# Side-chain recognition between a minibinder and bacterial single-stranded DNA-binding protein

The surface covered by the binder consisted mostly of β-strands and their connecting loops, with exposed nonpolar side chains lying among several arginines. It belonged to bacterial single-stranded DNA-binding protein, which protects unwound DNA during replication and repair. All structures and binding outcomes described here were computed predictions, not assay results.

Target sequence: MAGINKAILIGYLGADPEIRYTGSGMAVANFRIATTENWTNKNGERETRTEWHRIVAFGKLAEICGEYLHKGKQVYVEGRIQNRTWEDKDGNKRYITEIVATTLKMLGAPPSGGEAKELTVSPDEAIPPEEDDIPF

Starting binder, a helical protein of 76 residues: SREELEIQAAQMKSFYRWYMELVNENPISEETFDRMEDLMWEDELFDSLDGLSAAEFEATLAEYKQEFKEMVEAEQ

Backbone model:
């Protein structure tokens, strides 16, 4: 197989993850993260672009998402890019792009009411990758 | 057991990848897309996967695969 399918993202959750379980406890989690870019345009003006990314996780990784992630949390995500398409009522092609997470690492300081002065990334917040998703 | 949960997670991840490929490779209307997404994430699907062996889990997913295929084929 030729090619690489991997997304690497660092961003902030826009809402708490949506998590679902089977009765036996197999978990699936869905959430979105925002990535923001800033630059100065040719007129000297500051511009900002925010892009939202849909993340889905399964199994132990999903459990960790449900337990530790919340709105505003900064995360590092690696995963596979997957698309699906449909035709809207006007005949235009539409796409949803999702990232199926394989690695997730929590970043940034704990939430607080004061200034965020000490940014730490604990090794304990690092999430082991799931088994490789080749070719399922 | 934790081992069984990891197997089920892998089965579900493979099923989700198959679902995404089905939708991506076969043009469908917005109405059909909405119906398929509703079926994919309904409590009924998750309830039907409760308490199953690995073989039963896969067989149940195969039934959903057939239903999704029929929804796509009805559009063709």
């Amino acid at each position: 197989m030729a090619g690489i399918n991997k997304a690497i993202l660092i961003g902030y959750l826009g809402a708490d993850p949506e998590i679902r379980y089977t009765g036996s406890g197999m978990a699936v989690a869905n959430f979105r993260i925002a990535t923001t870019e800033n630059w100065t345009n040719k007129n000297g003006e500051r511009e900002t672009r925010t892009e939202w990314h849909r993340i889905v996780a399964f199994g132990k990784l999903a459990e960790i998402c449900g337990e530790y992630l919340h709105k505003g949390k900064q995360v590092y995500v690696e995963g596979r890019i997957q698309n699906r398409t449909w035709e809207d009522k006007d005949g235009n092609k539409r796409y949803i792009t999702e990232i199926v997470a394989t690695t997730l690492k929590m970043l940034g300081a704990p939430p607080s009411g004061g200034e965020a002065k000490e940014l730490t990334v604990s090794p304990d917040e690092a999430i082991p990758p799931e088994e490789d998703d080749i070719p399922f | 057991s934790r081992e069984e949960l990891e197997i089920q997670a892998a089965q579900m991840k493979s099923f989700y990848r198959w679902y995404m490929e089905l939708v991506n490779e076969n043009p469908i209307s917005e109405e059909t897309f909405d119906r398929m997404e509703d079926l994919m994430w309904e409590d009924e699907l998750f309830d039907s996967l409760d308490g199953l062996s690995a073989a039963e889990f896969e067989a149940t997913l195969a039934e959903y695969k057939q239903e999704f295929k029929e929804m796509v084929e009805a559009e063709q």

The binder's first helix lay across target Met26, Phe58 and Gln82. The following loop and second helix met target Arg84 and Trp86, while the third helix and the loop after it covered the stretch from target Arg20 to Ser24. Each design was made from, and compared with, the best design up to that point, called the parent.

## 1. R17D

R17D, in the first helix, was predicted to be harmful. Binder Arg17 had packed against target Gln82, close to the like charge of target Arg80. Aspartate might have turned that repulsion into attraction, but the design could not be placed reliably on the target. Its short side chain may have been unable to preserve the packing.

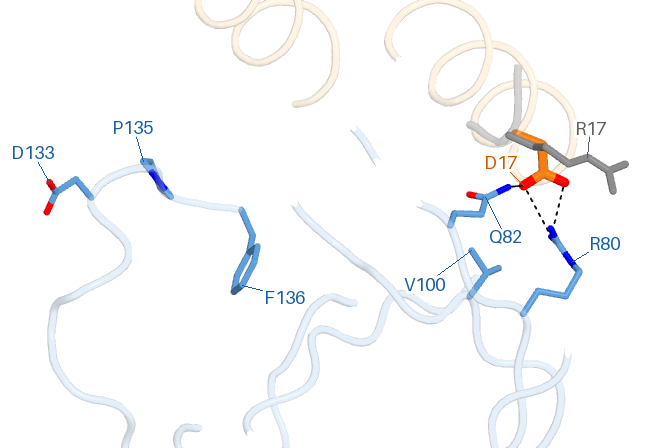
R17D near target Arg80, Gln82 and Val100, with the old side chain in gray, the new one in orange and target residues in blue. The close-ups each come from a single predicted structure, whose polar contacts are dashed; the description keeps to bonds found in a majority of the models.

## 2. R17Q

With R17Q, computed binding went up. Binder Gln17 kept the contact with target Gln82 without bringing a positive charge near target Arg80. Taken with the aspartate result, this suggested that the position suited a neutral side chain long enough to pack. This design became the parent.

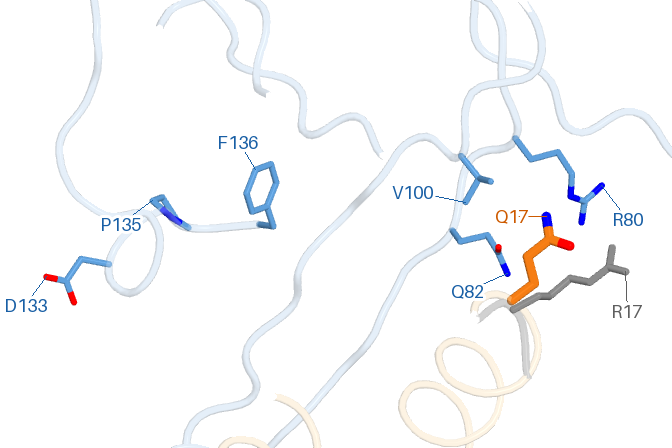
R17Q beside target Arg80, Gln82 and Val100.

## 3. I28N

The loop substitution I28N was expected to hurt badly. Binder Ile28 had rested against target Trp86 while its backbone hydrogen-bonded to that of target Glu87. No dependable binding arrangement emerged with asparagine, whose polar amide was probably a poor replacement for a compact hydrocarbon against the indole ring.

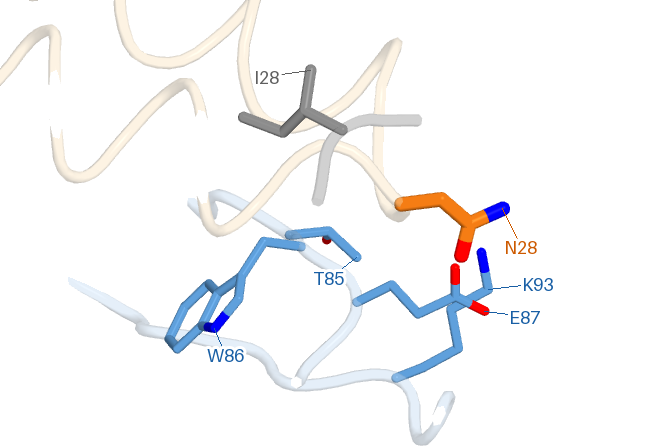
I28N overlaid on the parent's pose, with target Thr85, Trp86 and Glu87.

## 4. E37F

Computed binding fell sharply with E37F. From the second helix, binder Glu37 had lain against target Arg84 and formed a salt bridge with it. The position of the new design on the target was uncertain. Although an aromatic ring can stack on arginine, it apparently could not replace the charge pair here.

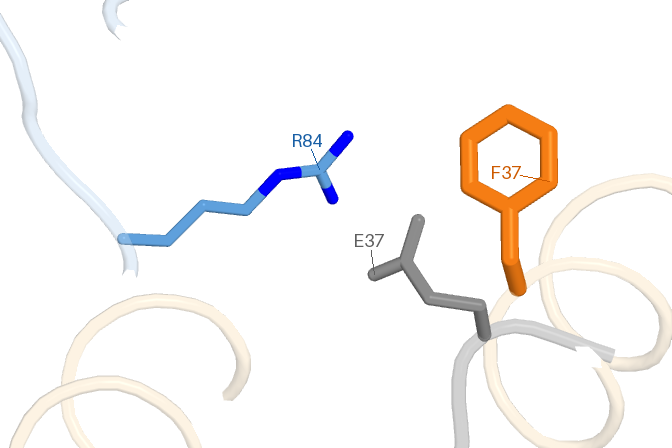
E37F next to target Arg84.

## 5. E21L/N24T/I28Y

The E21L/N24T/I28Y design was expected to be a much weaker binder. In the parent, Glu21 had grazed target Gln82, Asn24 had touched target Asn83 and hydrogen-bonded to target Thr85, and Ile28 had engaged target Trp86 and Glu87. No reliable complex was predicted. The earlier sensitivity of binder position 28 made the tyrosine a suspect, but the substitutions could not be judged separately.

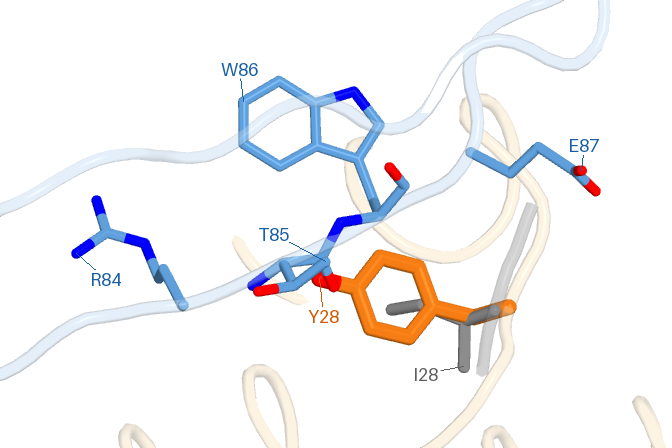
I28Y superimposed on the parent's pose, near target Arg84, Thr85, Trp86 and Glu87.

## 6. Q8N/Y16I/M20F

Q8N/Y16I/M20F, all in the first helix, was predicted to be very harmful. Binder Gln8 had hydrogen-bonded to target Ser24 and touched target Met26, while binder Met20 had lain on target Gln82 and Glu98. Binder Tyr16 had combined packing against target Val56 and Phe58 with hydrogen bonds to target Arg84 and Glu98.

The design had no well-defined placement. An isoleucine side chain cannot make tyrosine's hydrogen bonds, which offered one explanation, although the shorter amide or the added ring could also have contributed.

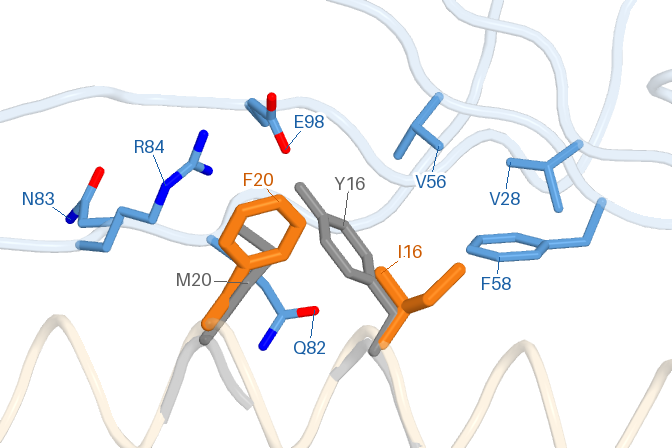
Y16I and M20F laid onto the parent's pose, among target Val56, Phe58, Gln82, Arg84 and Glu98.

## 7. K13E

With K13E, computed binding went down. Like the lysine before it, Glu13 in the binder's first helix packed against target Phe58 and Val100, and it added a salt bridge to target Arg80. These contacts did not explain the decline. An ion pair does not always repay the cost of removing water from its charges.

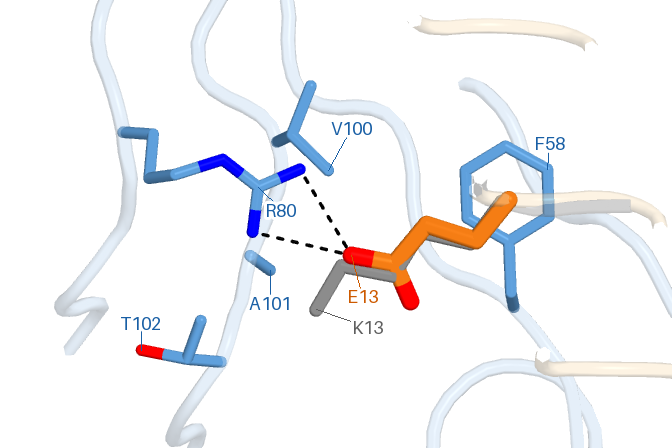
K13E with target Phe58, Arg80 and Val100.

## 8. D50N

D50N was expected to hurt considerably. Binder Asp50, in the loop after the third helix, had touched target Gly23 and hydrogen-bonded to the backbone of target Gly23 and Ser24. With asparagine, the binding mode became uncertain. The two side chains are similar in size, so the target loop may have favored the stronger hydrogen-bond acceptor that a carboxylate provides.

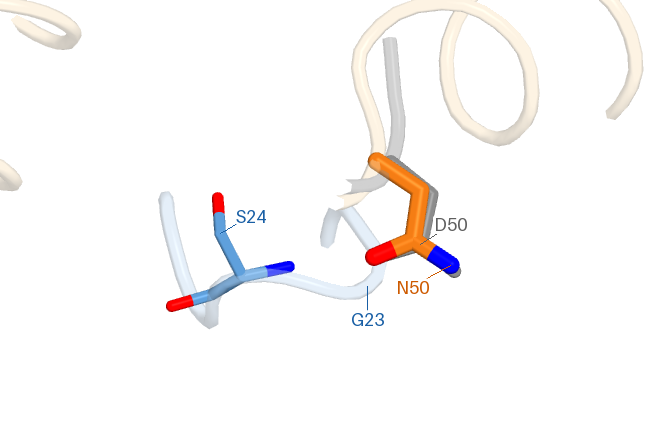
D50N beside target Gly23 and Ser24.

## 9. M20A/E21S/T32L

The M20A/E21S/T32L design was expected to be a stronger binder. In the first helix, binder Met20 had contacted target Gln82 and Glu98, whereas Ala20 contacted target Gln82 and Arg84. Binder Tyr19 also came to rest against that arginine. Binder Ser21, like the glutamate it replaced, only brushed target Gln82, and position 32 in the second helix had no consistent target contact before or after.

Smaller side chains may have let the first helix settle against the strand, but no single substitution could be credited. All three were carried into the new parent.

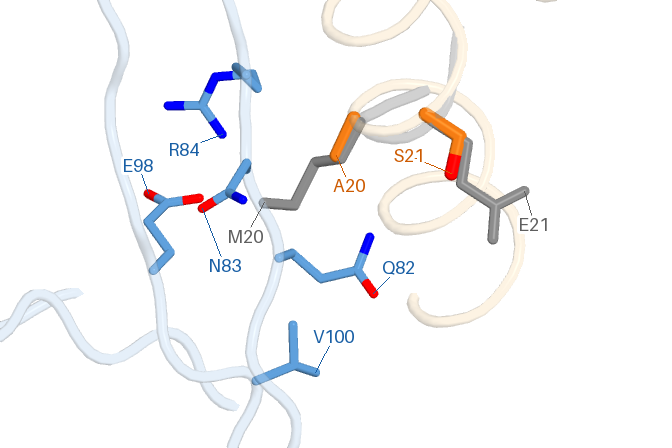
M20A and E21S near target Gln82, Asn83, Arg84 and Glu98.

## 10. E42S

E42S, in the loop after the second helix, was predicted to be helpful. Both glutamate and serine made only marginal contact with target Arg20, so local contacts did not account for the gain. Elsewhere, binder Tyr16 gained packing against target Glu98, binder Ser21 a hydrogen bond to target Gln82, and binder Leu49 packing against target Thr22. Binder Asp50 lost its hydrogen bond to the backbone of target Gly23. The substitution may have subtly reseated the binder, and this design became the parent.

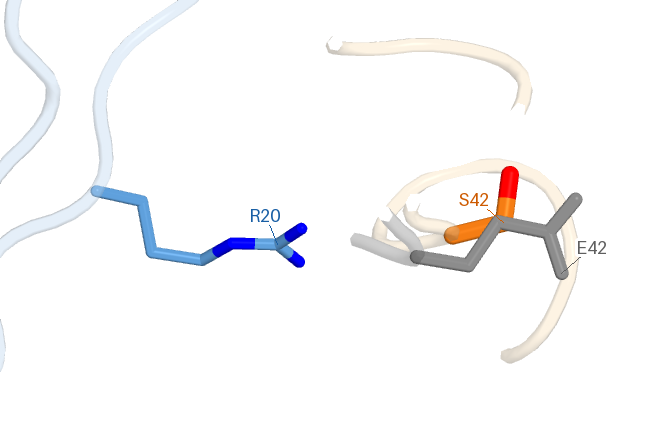
E42S next to target Arg20.

## 11. R2E/E30Q/F33N

Computed binding dropped steeply with R2E/E30Q/F33N. Binder Arg2 had formed a salt bridge with target Glu63, whereas Glu2 found no lasting partner. In the second helix, binder Gln30 kept the glutamate's contacts with target Trp86, Glu87 and Asp88 and added a hydrogen bond to the tryptophan. Binder Asn33 still touched target Trp86 but lacked the phenylalanine's contact with target Arg84.

Farther away, binder Asp50 regained its hydrogen bond to target Gly23, and binder Leu49 no longer packed against target Thr22. The lost charge pair and packing plausibly outweighed the added hydrogen bonds, though their shares were unresolved.

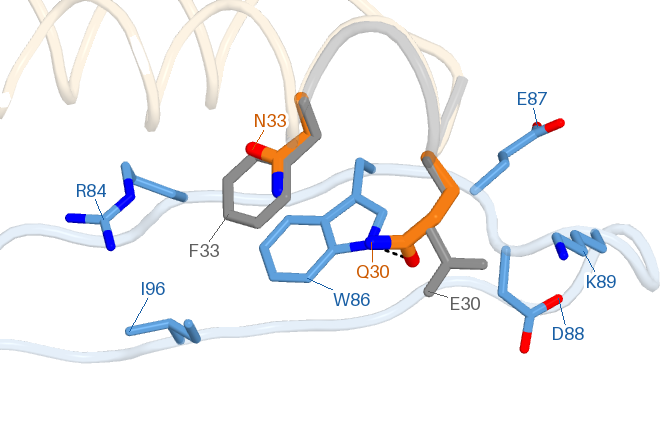
E30Q and F33N with target Arg84, Trp86, Glu87 and Asp88.

## 12. N24E

N24E, at the end of the first helix, was expected to hurt. Asparagine and glutamate both packed against target Asn83, so the contacts left the result unexplained. The added charge, which gained no salt bridge, was one possible cost.

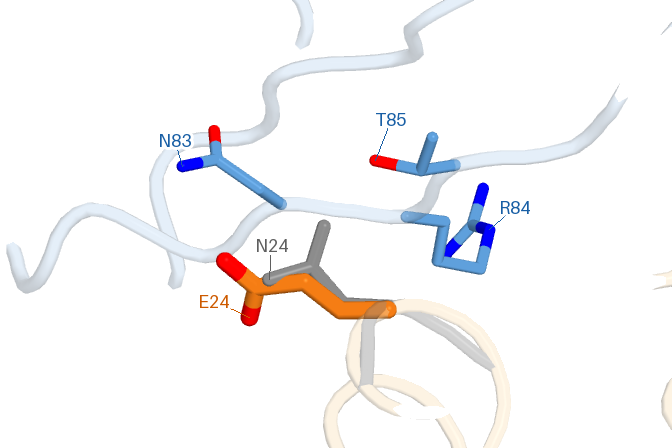
N24E beside target Asn83, Arg84 and Thr85.

## 13. L49R

The L49R design was expected to be a far weaker binder. Leu49, in the loop after the binder's third helix, had packed against target Thr22 and used its backbone to hydrogen-bond with target Ser24. The arginine design could not be positioned with confidence. A long, charged side chain was probably ill suited to this nonpolar contact.

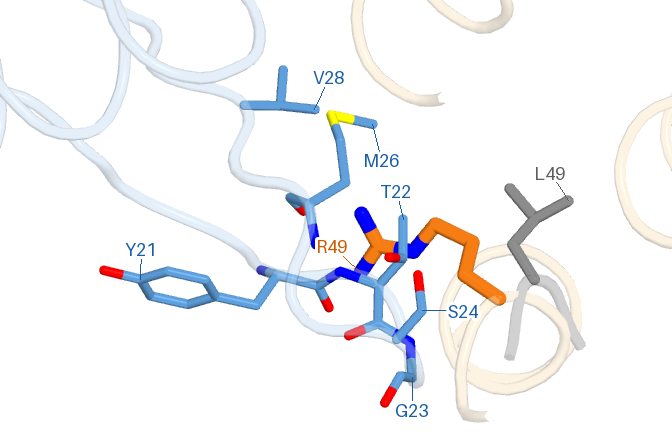
L49R overlaid on the parent's pose, near target Thr22, Gly23, Ser24 and Met26.

## 14. A9L

A9L was predicted to be strongly harmful. Ala9, in the binder's first helix, had sat against target Met26 and Phe58, and leucine left no convincing model of the complex. Nonpolar neighbors might seem to invite a larger hydrocarbon, but the methyl group probably filled the available space already.

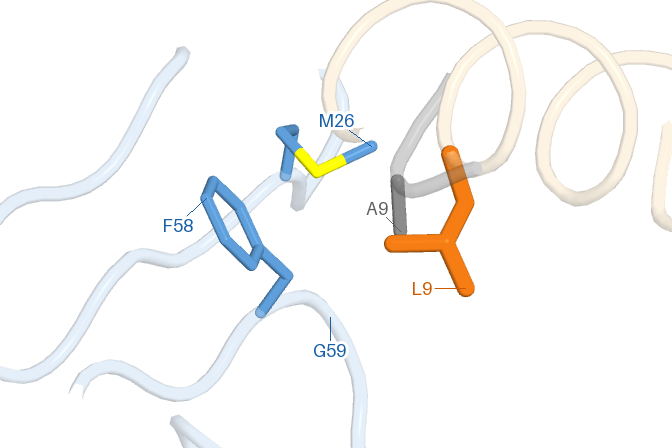
A9L with target Met26, Phe58 and Gly59.

## 15. I28W

With I28W, computed binding went down a long way. Binder Trp28 still packed against target Trp86, but the main-chain hydrogen bond to target Glu87 disappeared, as did the packing of binder Tyr16 against target Glu98. Together with I28N, this suggested that the loop needed a side chain both nonpolar and compact enough to let the backbones pair.

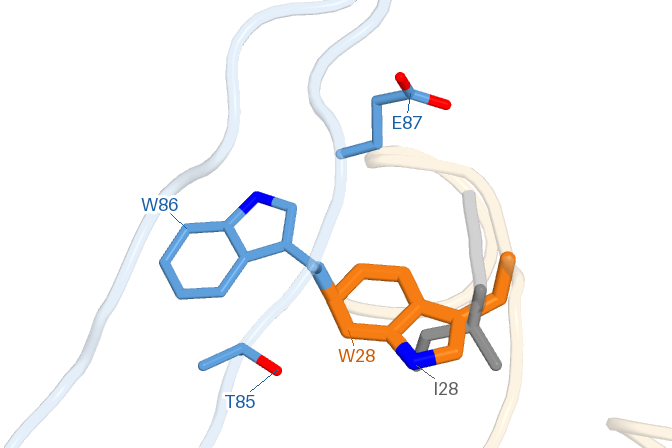
I28W beside target Thr85, Trp86 and Glu87.

## 16. L49M

L49M was predicted to be harmless but no improvement, and it was not carried forward. Binder Met49 kept leucine's contact with target Thr22 while losing the backbone hydrogen bonds to target Ser24. Nonpolar packing therefore seemed to matter more here than those bonds did.

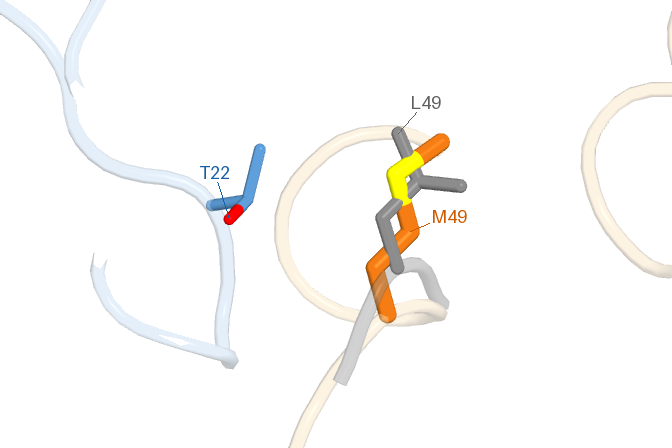
L49M next to target Thr22.

## 17. L49I

Computed binding stayed about level with L49I, and the parent was retained. Binder Ile49 also kept the contact with target Thr22 and gave up the bonds to target Ser24, and binder Gln8 lost its own hydrogen bond to that serine. In possible compensation, binder Asp50 gained packing against target Thr22 and hydrogen bonds to target Ser24 and the backbone of target Gly23.

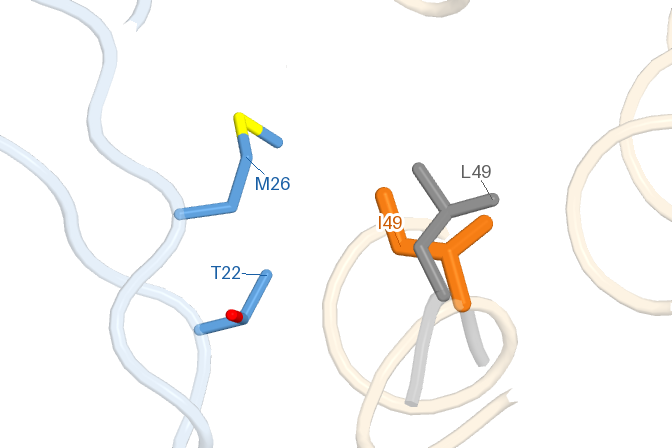
L49I near target Thr22 and Met26.

## 18. D47T

D47T, in the third helix, was expected neither to help nor to hurt, and it was not kept. Binder Asp47 had only skimmed target Gly23, and threonine made no persistent contact, as might be expected of a peripheral position. Binder Asp50 recovered its hydrogen bond to the backbone of target Gly23 without evident benefit.

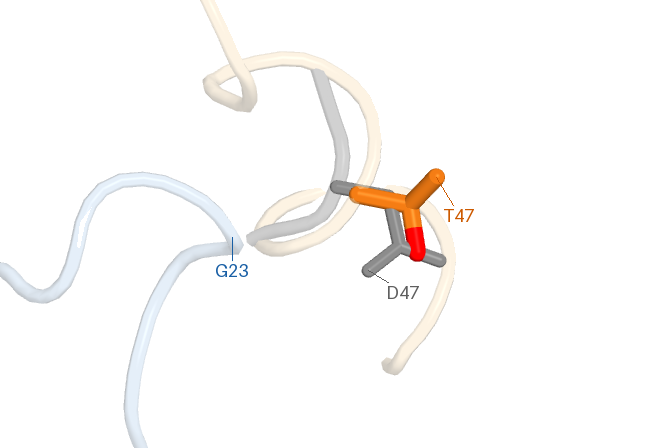
D47T beside target Gly23.

## The best design and the target's preferences

The best design overall was design 10, which carried R17Q/M20A/E21S/T32L/E42S. It was expected to be a much stronger binder than the starting sequence, and its interface was predicted with confidence.

Final sequence: SREELEIQAAQMKSFYQWYASLVNENPISEELFDRMEDLMWSDELFDSLDGLSAAEFEATLAEYKQEFKEMVEAEQ

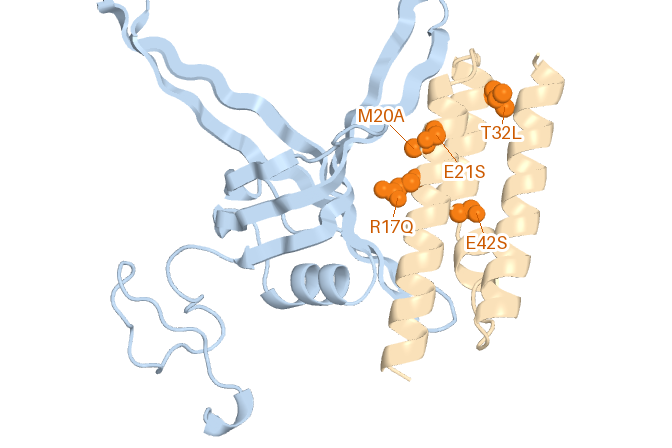
The whole final complex, with the target in pale blue, the binder in pale orange and the side chains that differ from the start as orange spheres.

Along the binder's first helix, the predictions favored a small residue at position 9 against target Met26 and Phe58, and a neutral glutamine at position 17 near target Arg80. Binder Met12 and Tyr16 also covered target Phe58, with the tyrosine hydrogen-bonding to target Arg84 and Glu98, although neither was varied alone. Small residues at binder positions 20 and 21 were favored as a set with Leu32.

Beyond that helix, the predictions favored a compact, nonpolar Ile28 on target Trp86, with its backbone paired to target Glu87, and an acidic Glu37 on target Arg84, where binder Phe33 also packed. Near the target's Thr22 to Ser24 turn, they favored leucine, methionine or isoleucine at binder position 49 and aspartate at position 50. Serine was preferred to glutamate at binder position 42.

The changes to avoid in the binder, by these predictions, were added bulk at position 9, a polar or oversized residue at 28, arginine at 49, and loss of the carboxylate at 37 or 50. Despite the target's arginines, new acidic residues at binder positions 13, 17 and 24 each lowered computed binding, so opposite charge alone was a poor guide to this surface.